The target is a response regulator from Burkholderiaceae, possibly a single domain of it: MFANTTFNVLIADDHPLVVTGVESALRDLRSMRIVGTAGNSTQIVERLGREACDLLITDFVMPDGRYNDGLTMLTYIRSHFPDLPVIVFTAVDGIALTGELTRLGVKAIVNKADDVGHLISAIYAVHAGSEYLSPSVSRANPRLRGTARRGGLTRSELEVLRLYVSGLSITQIADRRRAT

The starting design is a 75-residue minibinder: NNEPRRFEVVIYEDRETLEIEEYDGYTDDEVIEVVKELAKDYPGEISANILDKDGFLLYVLPFKGGKLLSLAEVN

Computed backbone of the complex, before any changes:
């Protein structure tokens, strides 16, 4: 995934064990470097002004910063560093927060309660120009699952039709599409 | 991977999640072809993430005007 250049990552969390855990989880990723850590918004902004950074991974709650934390901090960062992708790695959740972070242009949201491997998925998705929500964040927005129906056949119904034409039985198609 | 398994496909457009669908009993190649067909119905720029049953990222497929721009496989 990370082909020809070092991908420079800044990790922001005021809990040293979280920083250590993220560093440990990322150590085997080739062509990625953790260029530094930050414990509050002041340190984030200072580092971003002094170092080449390709990705910010930040907690949502970090007290004692000049630019506060949460949405206030993220609004400042998005405004002053618009080309910097941001992953929010946090224990805080909720449908309204997810919506606000997405509107701010946050590329991924990973809940700390989810397996740390989902942070790796988020990094890969963002590097590939995509977005990502870890499972607990994704489950908090259930109205998106199996939704979006527009006149004629739904996308799911079109898939059933395509598989039927390819030779699968109705039972085989149902089994392939069932969520459990 | 040649073994059939369960996938979740998530389609994003401009920071909106447009669709989340589960596919069970497909090989990796088969679900990739499903996504290519789904993408034809989206005239703009989208990105499709293919996740495993536990939500880990397997593939990213960006499209523009229904045309696949690249295929990134996650190891």
């Amino acid at each position: 995934m990370f082909a020809n250049t070092t991908f420079n990552v800044l990790i922001a969390d005021d809990h040293p064990l979280v920083v250590t855990g993220v560093e440990s989880a990322l150590r085997d990723l080739r062509s990625m470097r953790i260029v530094g850590t930050a414990g509050n918004s002041t340190q984030i902004v200072e580092r971003l002004g002094r170092e080449a950074c390709d990705l910010l991974i930040t907690d949502f709650v970090m007290p004692d910063g000049r630019y506060n934390d949460g949405l206030t901090m993220l609004t400042y960062i998005r405004s002053h560093f618009p080309d910097l992708p941001v992953i929010v790695f946090t224990a805080v959740d909720g449908i309204a927060l997810t919506g606000e972070l997405t509107r701010l242009g946050v590329k991924a949201i990973v809940n700390k309660a989810d397996d740390v491997g989902h942070l790796i998925s988020a990094i890969y998705a963002v590097h590939a120009g995509s977005e990502y929500l870890s499972p607990s964040v994704s489950r908090a927005n259930p109205r998106l699952r199996g939704t979006a129906r527009r006149g004629g056949l739904t996308r799911s119904e079109l898939e059933v039709l395509r598989l039927y034409v390819s030779g699968l039985s109705i039972t085989q198609i149902a089994d392939r599409r069932r969520a459990t | 991977n040649n073994e059939p398994r369960r996938f979740e496909v998530v389609i994003y457009e401009d920071r909106e999640t447009l669709e989340i669908e589960e596919y069970d009993g497909y090989t990796d190649d088969e679900v990739i072809e499903v996504v290519k067909e789904l993408a034809k119905d989206y005239p703009g720029e989208i990105s499709a993430n293919i996740l495993d049953k536990d939500g880990f990222l397997l593939y990213v497929l960006p499209f523009k005007g229904g045309k696949l721009l690249s295929l990134a496989e996650v190891n």

The site combines a helical surface of the target, including His118, Ser121, Tyr124 and Ala128, with the loop that follows, which carries Ser130, Glu131 and Tyr132. Further contacts reach target Arg145 and Arg176. All structures and binding changes described here are computed from modelled interfaces, not measured.

## Mutant 1

The binder mutations Glu30 to Leu, Glu37 to Gln and Asp54 to Phe are together predicted to destabilize the complex severely. In the starting design, helix residue Glu30 grazes target Arg176, Glu37 has no lasting contact, and loop residue Asp54 brushes target His118 and Pro135. The mutant cannot be placed reliably, a result these faint contacts do not explain.

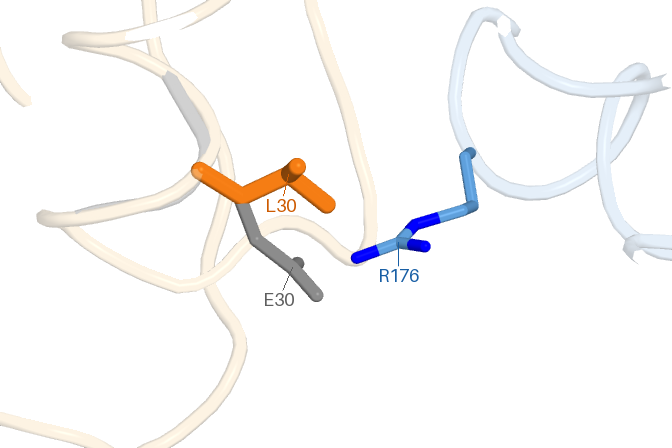
Glu30 to Leu near target Arg176, overlaid on the earlier pose, with the old side chain gray, the new one orange and target residues blue. In every panel, a dashed line is a polar contact in that particular model; some don't hold up in repeat predictions, and the text doesn't count them.

## Mutant 2

With Tyr12 to His and Phe56 to Ala, predicted affinity falls sharply. Tyr12, on the binder's first strand, originally rests against target Glu131, while loop residue Phe56 covers target Asp115, Gly117 and His118. No clear binding mode remains. Alanine probably cannot fill the ring's place, although either mutation could be responsible.

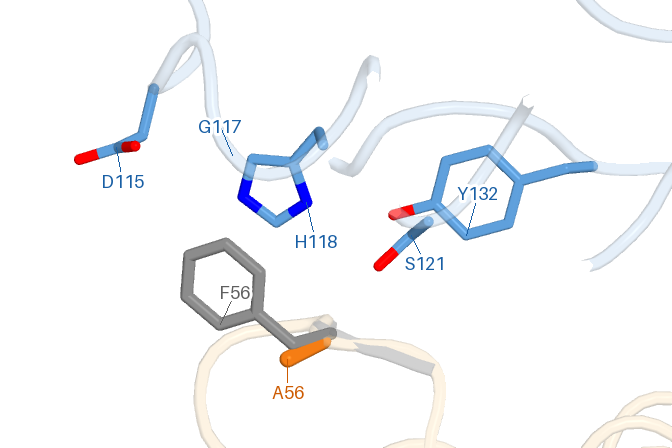
Phe56 to Ala, overlaid on the earlier pose beside target Asp115, Gly117 and His118.

## Mutant 3

Ile20 to Val and Tyr26 to Leu, both on the second strand, are predicted to stabilize the complex. Ile20 lies against target Arg145, whereas valine only grazes Leu144; leucine keeps the tyrosine's contact with target Arg176. Binder Asp41 also gains a contact with target Arg150, so the benefit may be indirect. This becomes the best design so far.

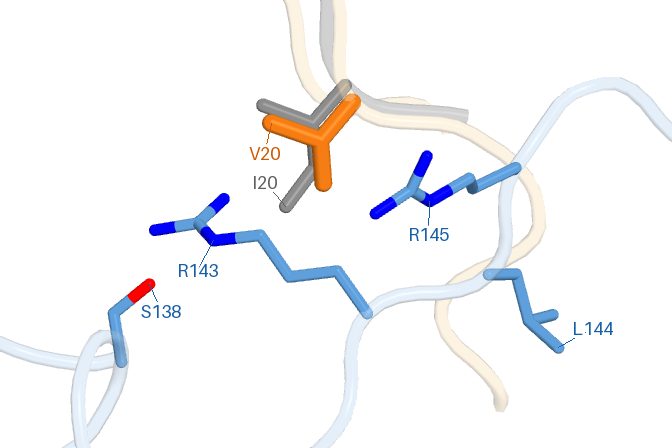
Ile20 to Val near target Arg143, Leu144 and Arg145.

## Mutant 4

Combining Tyr42 to Trp, Asn49 to Ser and Phe56 to Ile makes predicted affinity fall steeply. Beforehand, loop residue Tyr42 hardly reaches target Arg155, but Asn49 on the third strand hydrogen-bonds to target Ser130 and the Glu131 backbone. The mutant has no dependable placement. Serine may be too short for those bonds, and branched isoleucine may replace the flat Phe56 ring poorly.

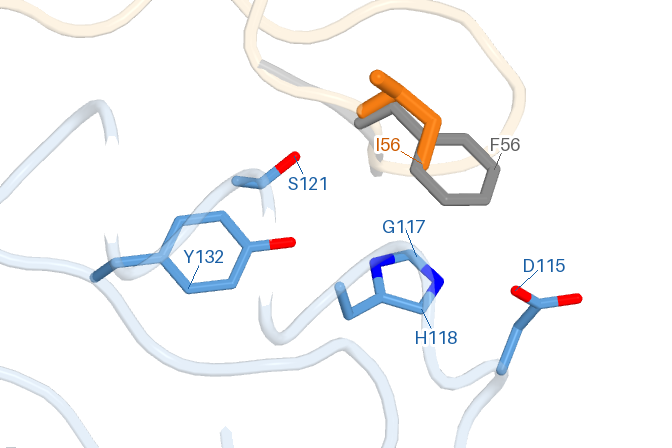
Phe56 to Ile, overlaid on the earlier pose beside target Asp115, Gly117 and His118.

## Mutant 5

Val34 to Tyr with Val60 to Phe is predicted to destabilize the complex greatly. Helix residue Val34 only skims target Glu159, while Val60 on the fourth strand sits against target Ala128. The new contacts are uncertain, but a phenyl ring may crowd a space that suits valine.

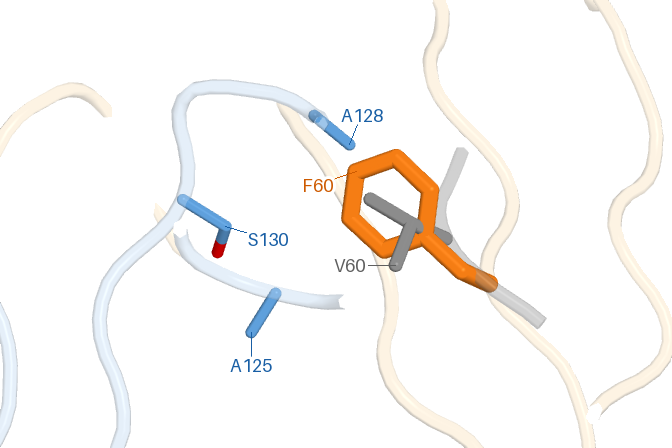
Val60 to Phe near target Ala125, Ala128 and Ser130.

## Mutant 6

When Asp24 alone is mutated to Trp, predicted affinity falls. This second-strand aspartate rests on target Ala179, whereas tryptophan merely brushes Arg176. The large ring apparently gives up a contact without finding a surface to bury itself against.

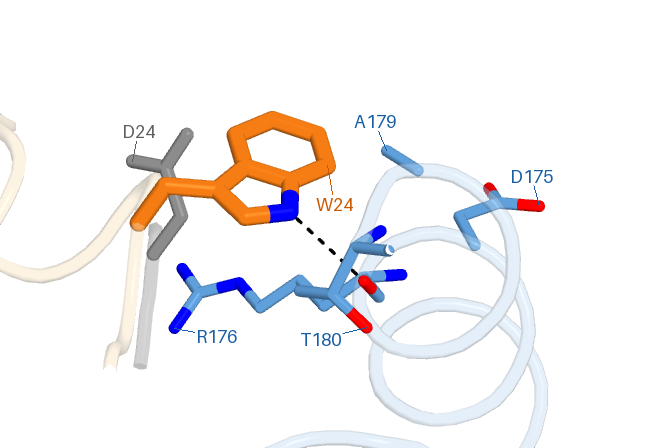
Asp24 to Trp near target Arg176 and Ala179.

## Mutant 7

Glu8 to Leu, Ser47 to Thr and Asn49 to Ser bring a large fall in predicted affinity. Glu8 has no persistent partner in the best design so far, but Ser47 and Asn49 both hydrogen-bond to target Ser130. As in the earlier mutant carrying Ser49, no convincing complex forms in the model. This suggests that the third strand's polar contacts matter, without isolating either residue.

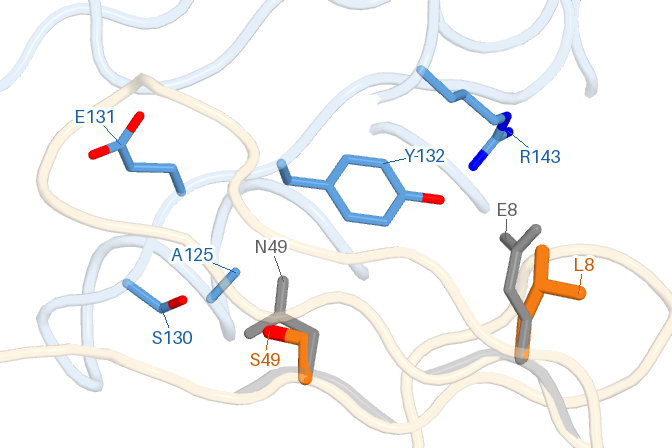
Asn49 to Ser and Glu8 to Leu, overlaid on the earlier pose with target Ser130, Glu131 and Arg143.

## Mutant 8

Arg15 to Gly, Tyr42 to Trp and Ala72 to Phe are predicted to stabilize the complex greatly. In its loop, Gly15 loses the arginine's contacts with target Arg103 and Gly105 but keeps the backbone hydrogen bond to Glu131. Trp42 lacks even the tyrosine's faint contact with target Arg155. On the fifth strand, Phe72 lies against target Ala128, which alanine scarcely reached.

The binder shifts, bringing its Leu51 onto target Tyr132 and separating its Asp41 from target Arg150. Better hydrophobic packing is a plausible cause, though no single mutation can be credited. All three are carried forward.

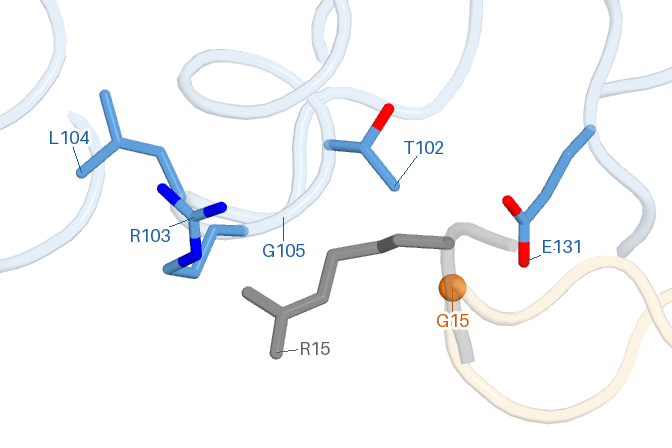
Arg15 to Gly near target Arg103, Gly105 and Glu131.

## Mutant 9

After Glu21 to Met, Glu22 to Asp and Asp54 to Leu, predicted affinity falls far below that of mutant 8. There, second-strand Glu21 has no regular partner, while Glu22 forms a salt bridge with target Arg145. The new placement is unresolved, but the shorter aspartate may miss that bridge. Asp54 could also matter despite its light contacts, since its hydrophobic replacement again accompanies a large loss.

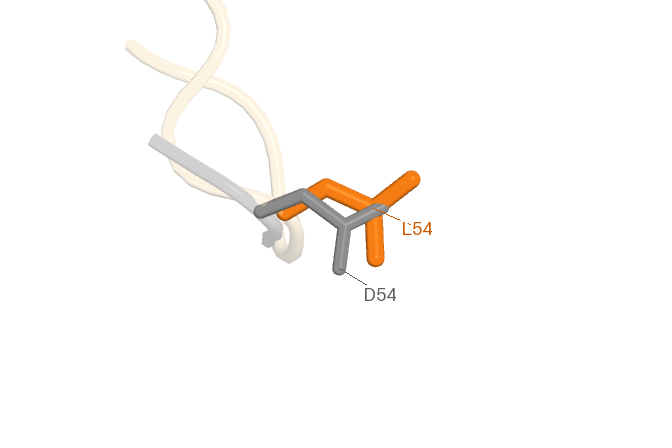
Asp54 to Leu, overlaid on the earlier pose, with no target residue close enough to draw.

## Mutant 10

Mutating Pro62 to Arg makes predicted affinity rise. The fourth-strand proline has no lasting target contact, whereas arginine lies against Gly129. The binder moves, adding contacts from its Val60 to target Ser130 and its Phe72 to target Tyr124. Longer reach may help, as may freeing the strand from proline's backbone constraint. This is now the best design so far.

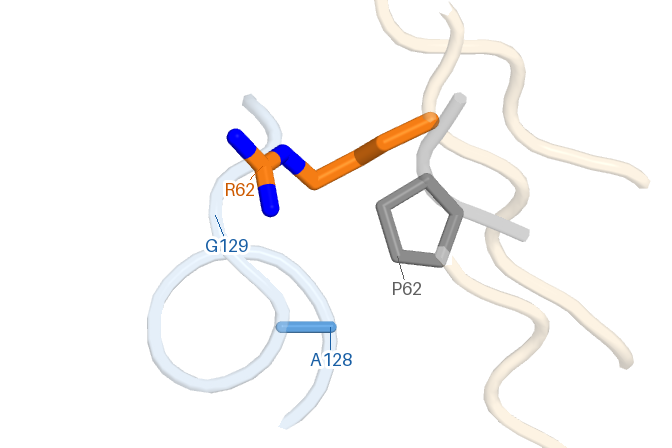
Pro62 to Arg beside target Ala128 and Gly129.

## Mutant 11

Gly55 to Glu leaves predicted affinity about the same. In a shifted pose, this loop residue keeps its backbone hydrogen bond to target Tyr132, meets Pro135 and forms a salt bridge with Arg139. The cost of desolvating the charges may cancel the gain, and glycine is retained.

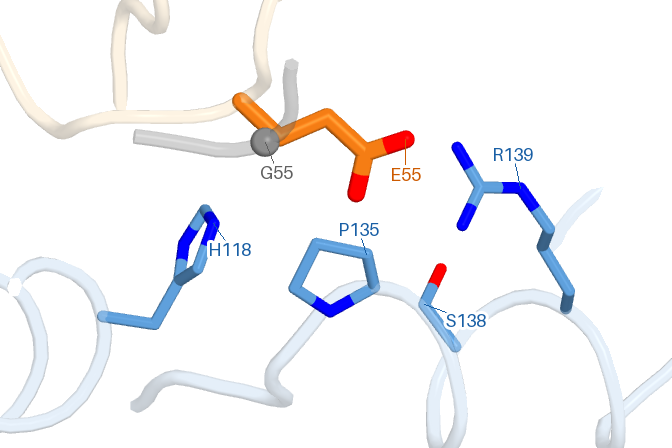
Gly55 to Glu near target Pro135 and Arg139.

## Mutant 12

Phe56 to His with Arg62 to Leu is predicted to destabilize the complex strongly. The original residues cover the target's His118 patch and Gly129, respectively; their replacements cannot be located with confidence. Histidine may be too small and polar for that patch, though the leucine could contribute too.

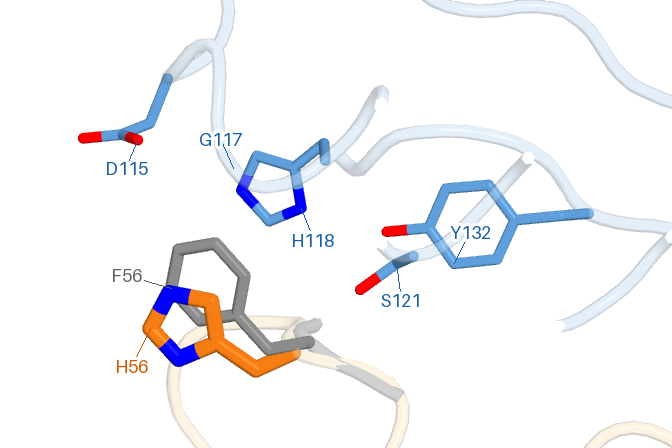
Phe56 to His, overlaid on the earlier pose beside target Asp115, Gly117 and His118.

## Mutant 13

With Arg62 to Lys, predicted affinity holds steady. Lysine hydrogen-bonds to the backbone of target Gly129, where arginine rested. As the binder shifts, its Thr17 meets target Leu144 and its Phe72 leaves target Met1. Either long, basic side chain seems to serve, and arginine stays.

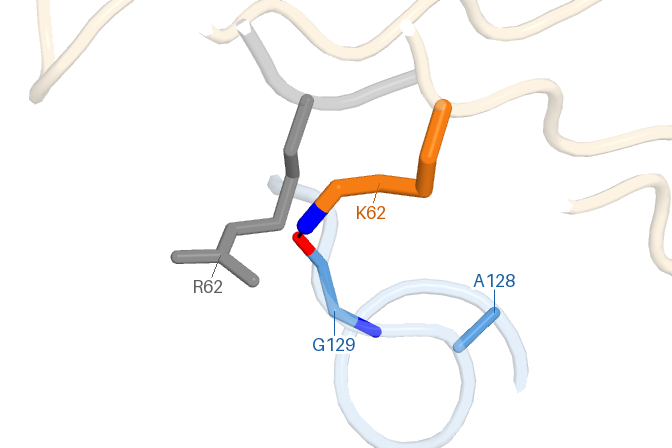
Arg62 to Lys beside target Ala128 and Gly129.

## Mutant 14

Glu16 to Leu makes little difference to predicted affinity and is not kept. The second-strand glutamate only brushes target Arg145, and leucine finds no consistent partner. A shift brings binder Thr17 and Val20 against target Leu144 and Arg145, with no evident net benefit.

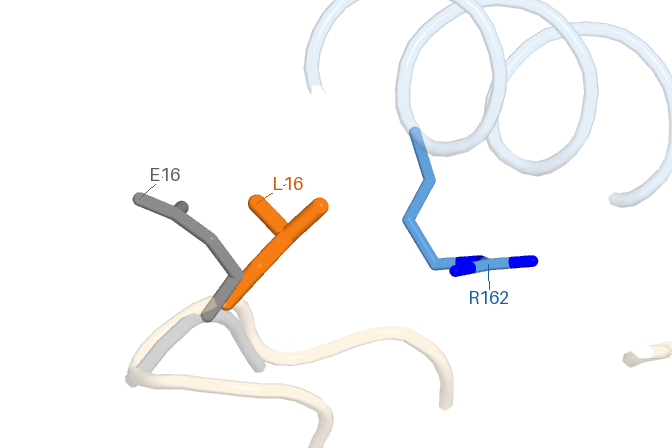
Glu16 to Leu near target Arg162, with the old binder overlaid on the new pose.

## Mutant 15

Shortening Glu21 to Asp leaves predicted affinity essentially unchanged. Aspartate grazes target Arg155, where glutamate had no stable contact, and binder Glu8 and Glu22 gain salt bridges with target Arg145. These charge pairs appear to add little, and Glu21 remains.

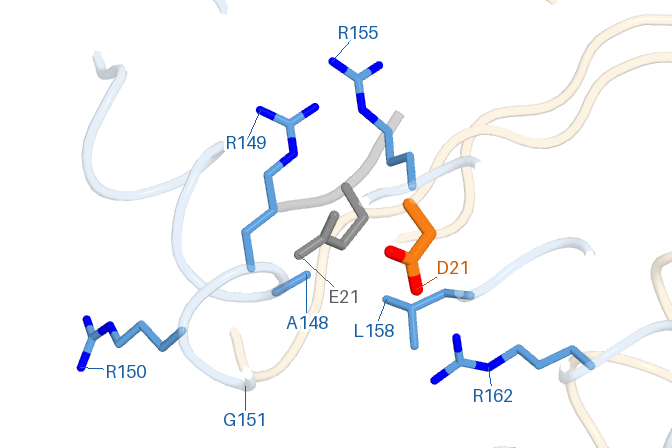
Glu21 to Asp near target Arg149, Arg150 and Arg155.

## Mutant 16

Tyr12 to Asn, Asp14 to His and Glu19 to Leu are predicted neither to stabilize nor to destabilize the complex, and are set aside. Positions 12 and 14 keep their respective close and faint contacts with target Glu131, while position 19 loses a marginal one with Arg149. The repositioned binder brings Glu8 and Val20 to target Arg145. Tolerance at position 12 hints that losing Phe56 was the greater problem in mutant 2.

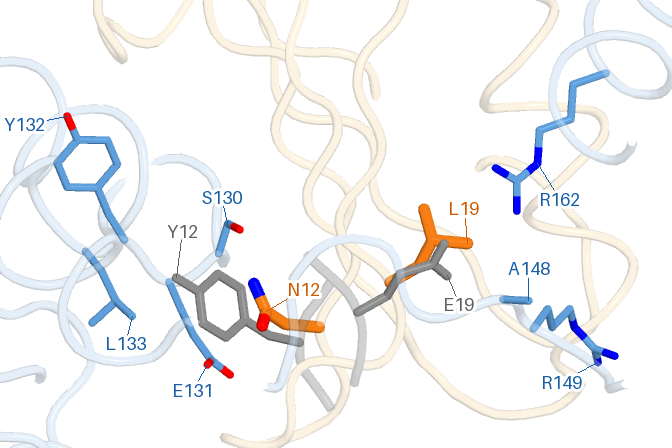
Glu19 to Leu and Tyr12 to Asn, with target Glu131, Tyr132 and Arg149.

## Mutant 17

With Asp24 to Leu, Glu30 to Trp and Val74 to Ser, predicted affinity falls. The pose shifts, but position 24 remains without a steady partner, and previously unengaged position 30 only skims target Leu161. Loop residue 74 still meets target Tyr124, although polar serine probably suits that ring less well than valine. The three effects cannot be separated.

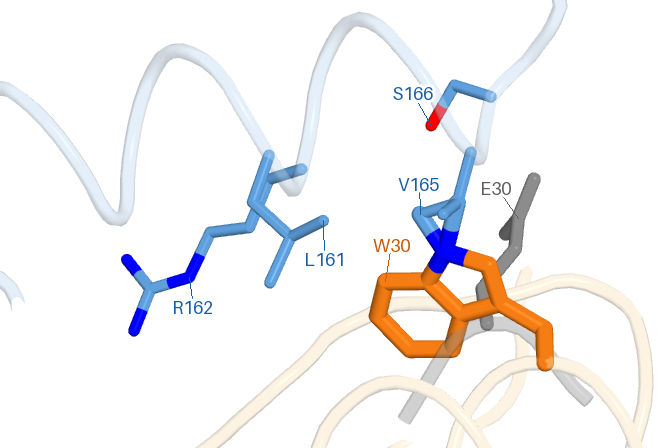
Glu30 to Trp near target Leu161, Arg162 and Val165.

## What the predictions favor

The best design overall is mutant 10: NNEPRRFEVVIYEDGETLEVEEYDGLTDDEVIEVVKELAKDWPGEISANILDKDGFLLYVLRFKGGKLLSLFEVN

It carries Arg15 to Gly, Ile20 to Val, Tyr26 to Leu, Tyr42 to Trp, Pro62 to Arg and Ala72 to Phe. Its interface is modelled with confidence, and its predicted affinity is far above that of the starting design.

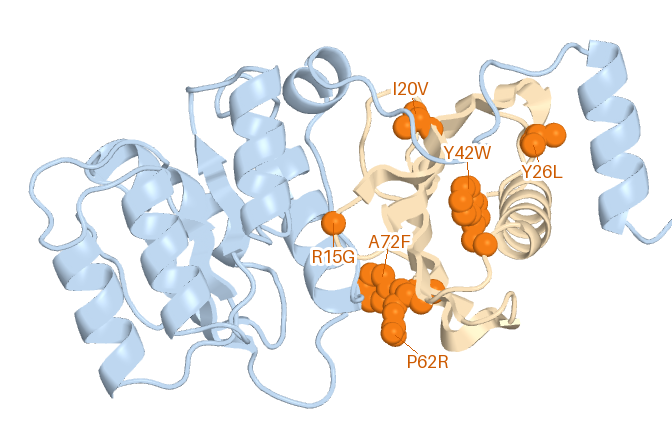
The final complex, with the target pale blue, the binder pale orange and side chains that differ from the start as orange spheres.

The predictions favor hydrophobic cover along the target's helical surface. Binder Phe56 lies over target Asp115, Gly117 and His118; Leu57 over Ser121, Tyr124 and Ala125; and Val60, Phe72 and Val74 around Tyr124 and Ala128. The adjoining target loop takes hydrogen bonds, from the small polar residues Ser47 and Asn49 and from the backbones of Gly15 and Gly55. At binder position 62, beside target Gly129, arginine or lysine is preferred to proline, the only gain traced to a single mutation.

The predictions argue against replacing Phe56, shortening Asn49, enlarging Val60, making Asp54 hydrophobic or making Val74 polar, although each is tested only alongside other mutations. Tryptophan at position 24 is unfavorable on its own. Extra salt bridges to target Arg139 or Arg145 bring no clear predicted gain, so close packing on the helix and hydrogen bonding to the loop appear to deserve priority.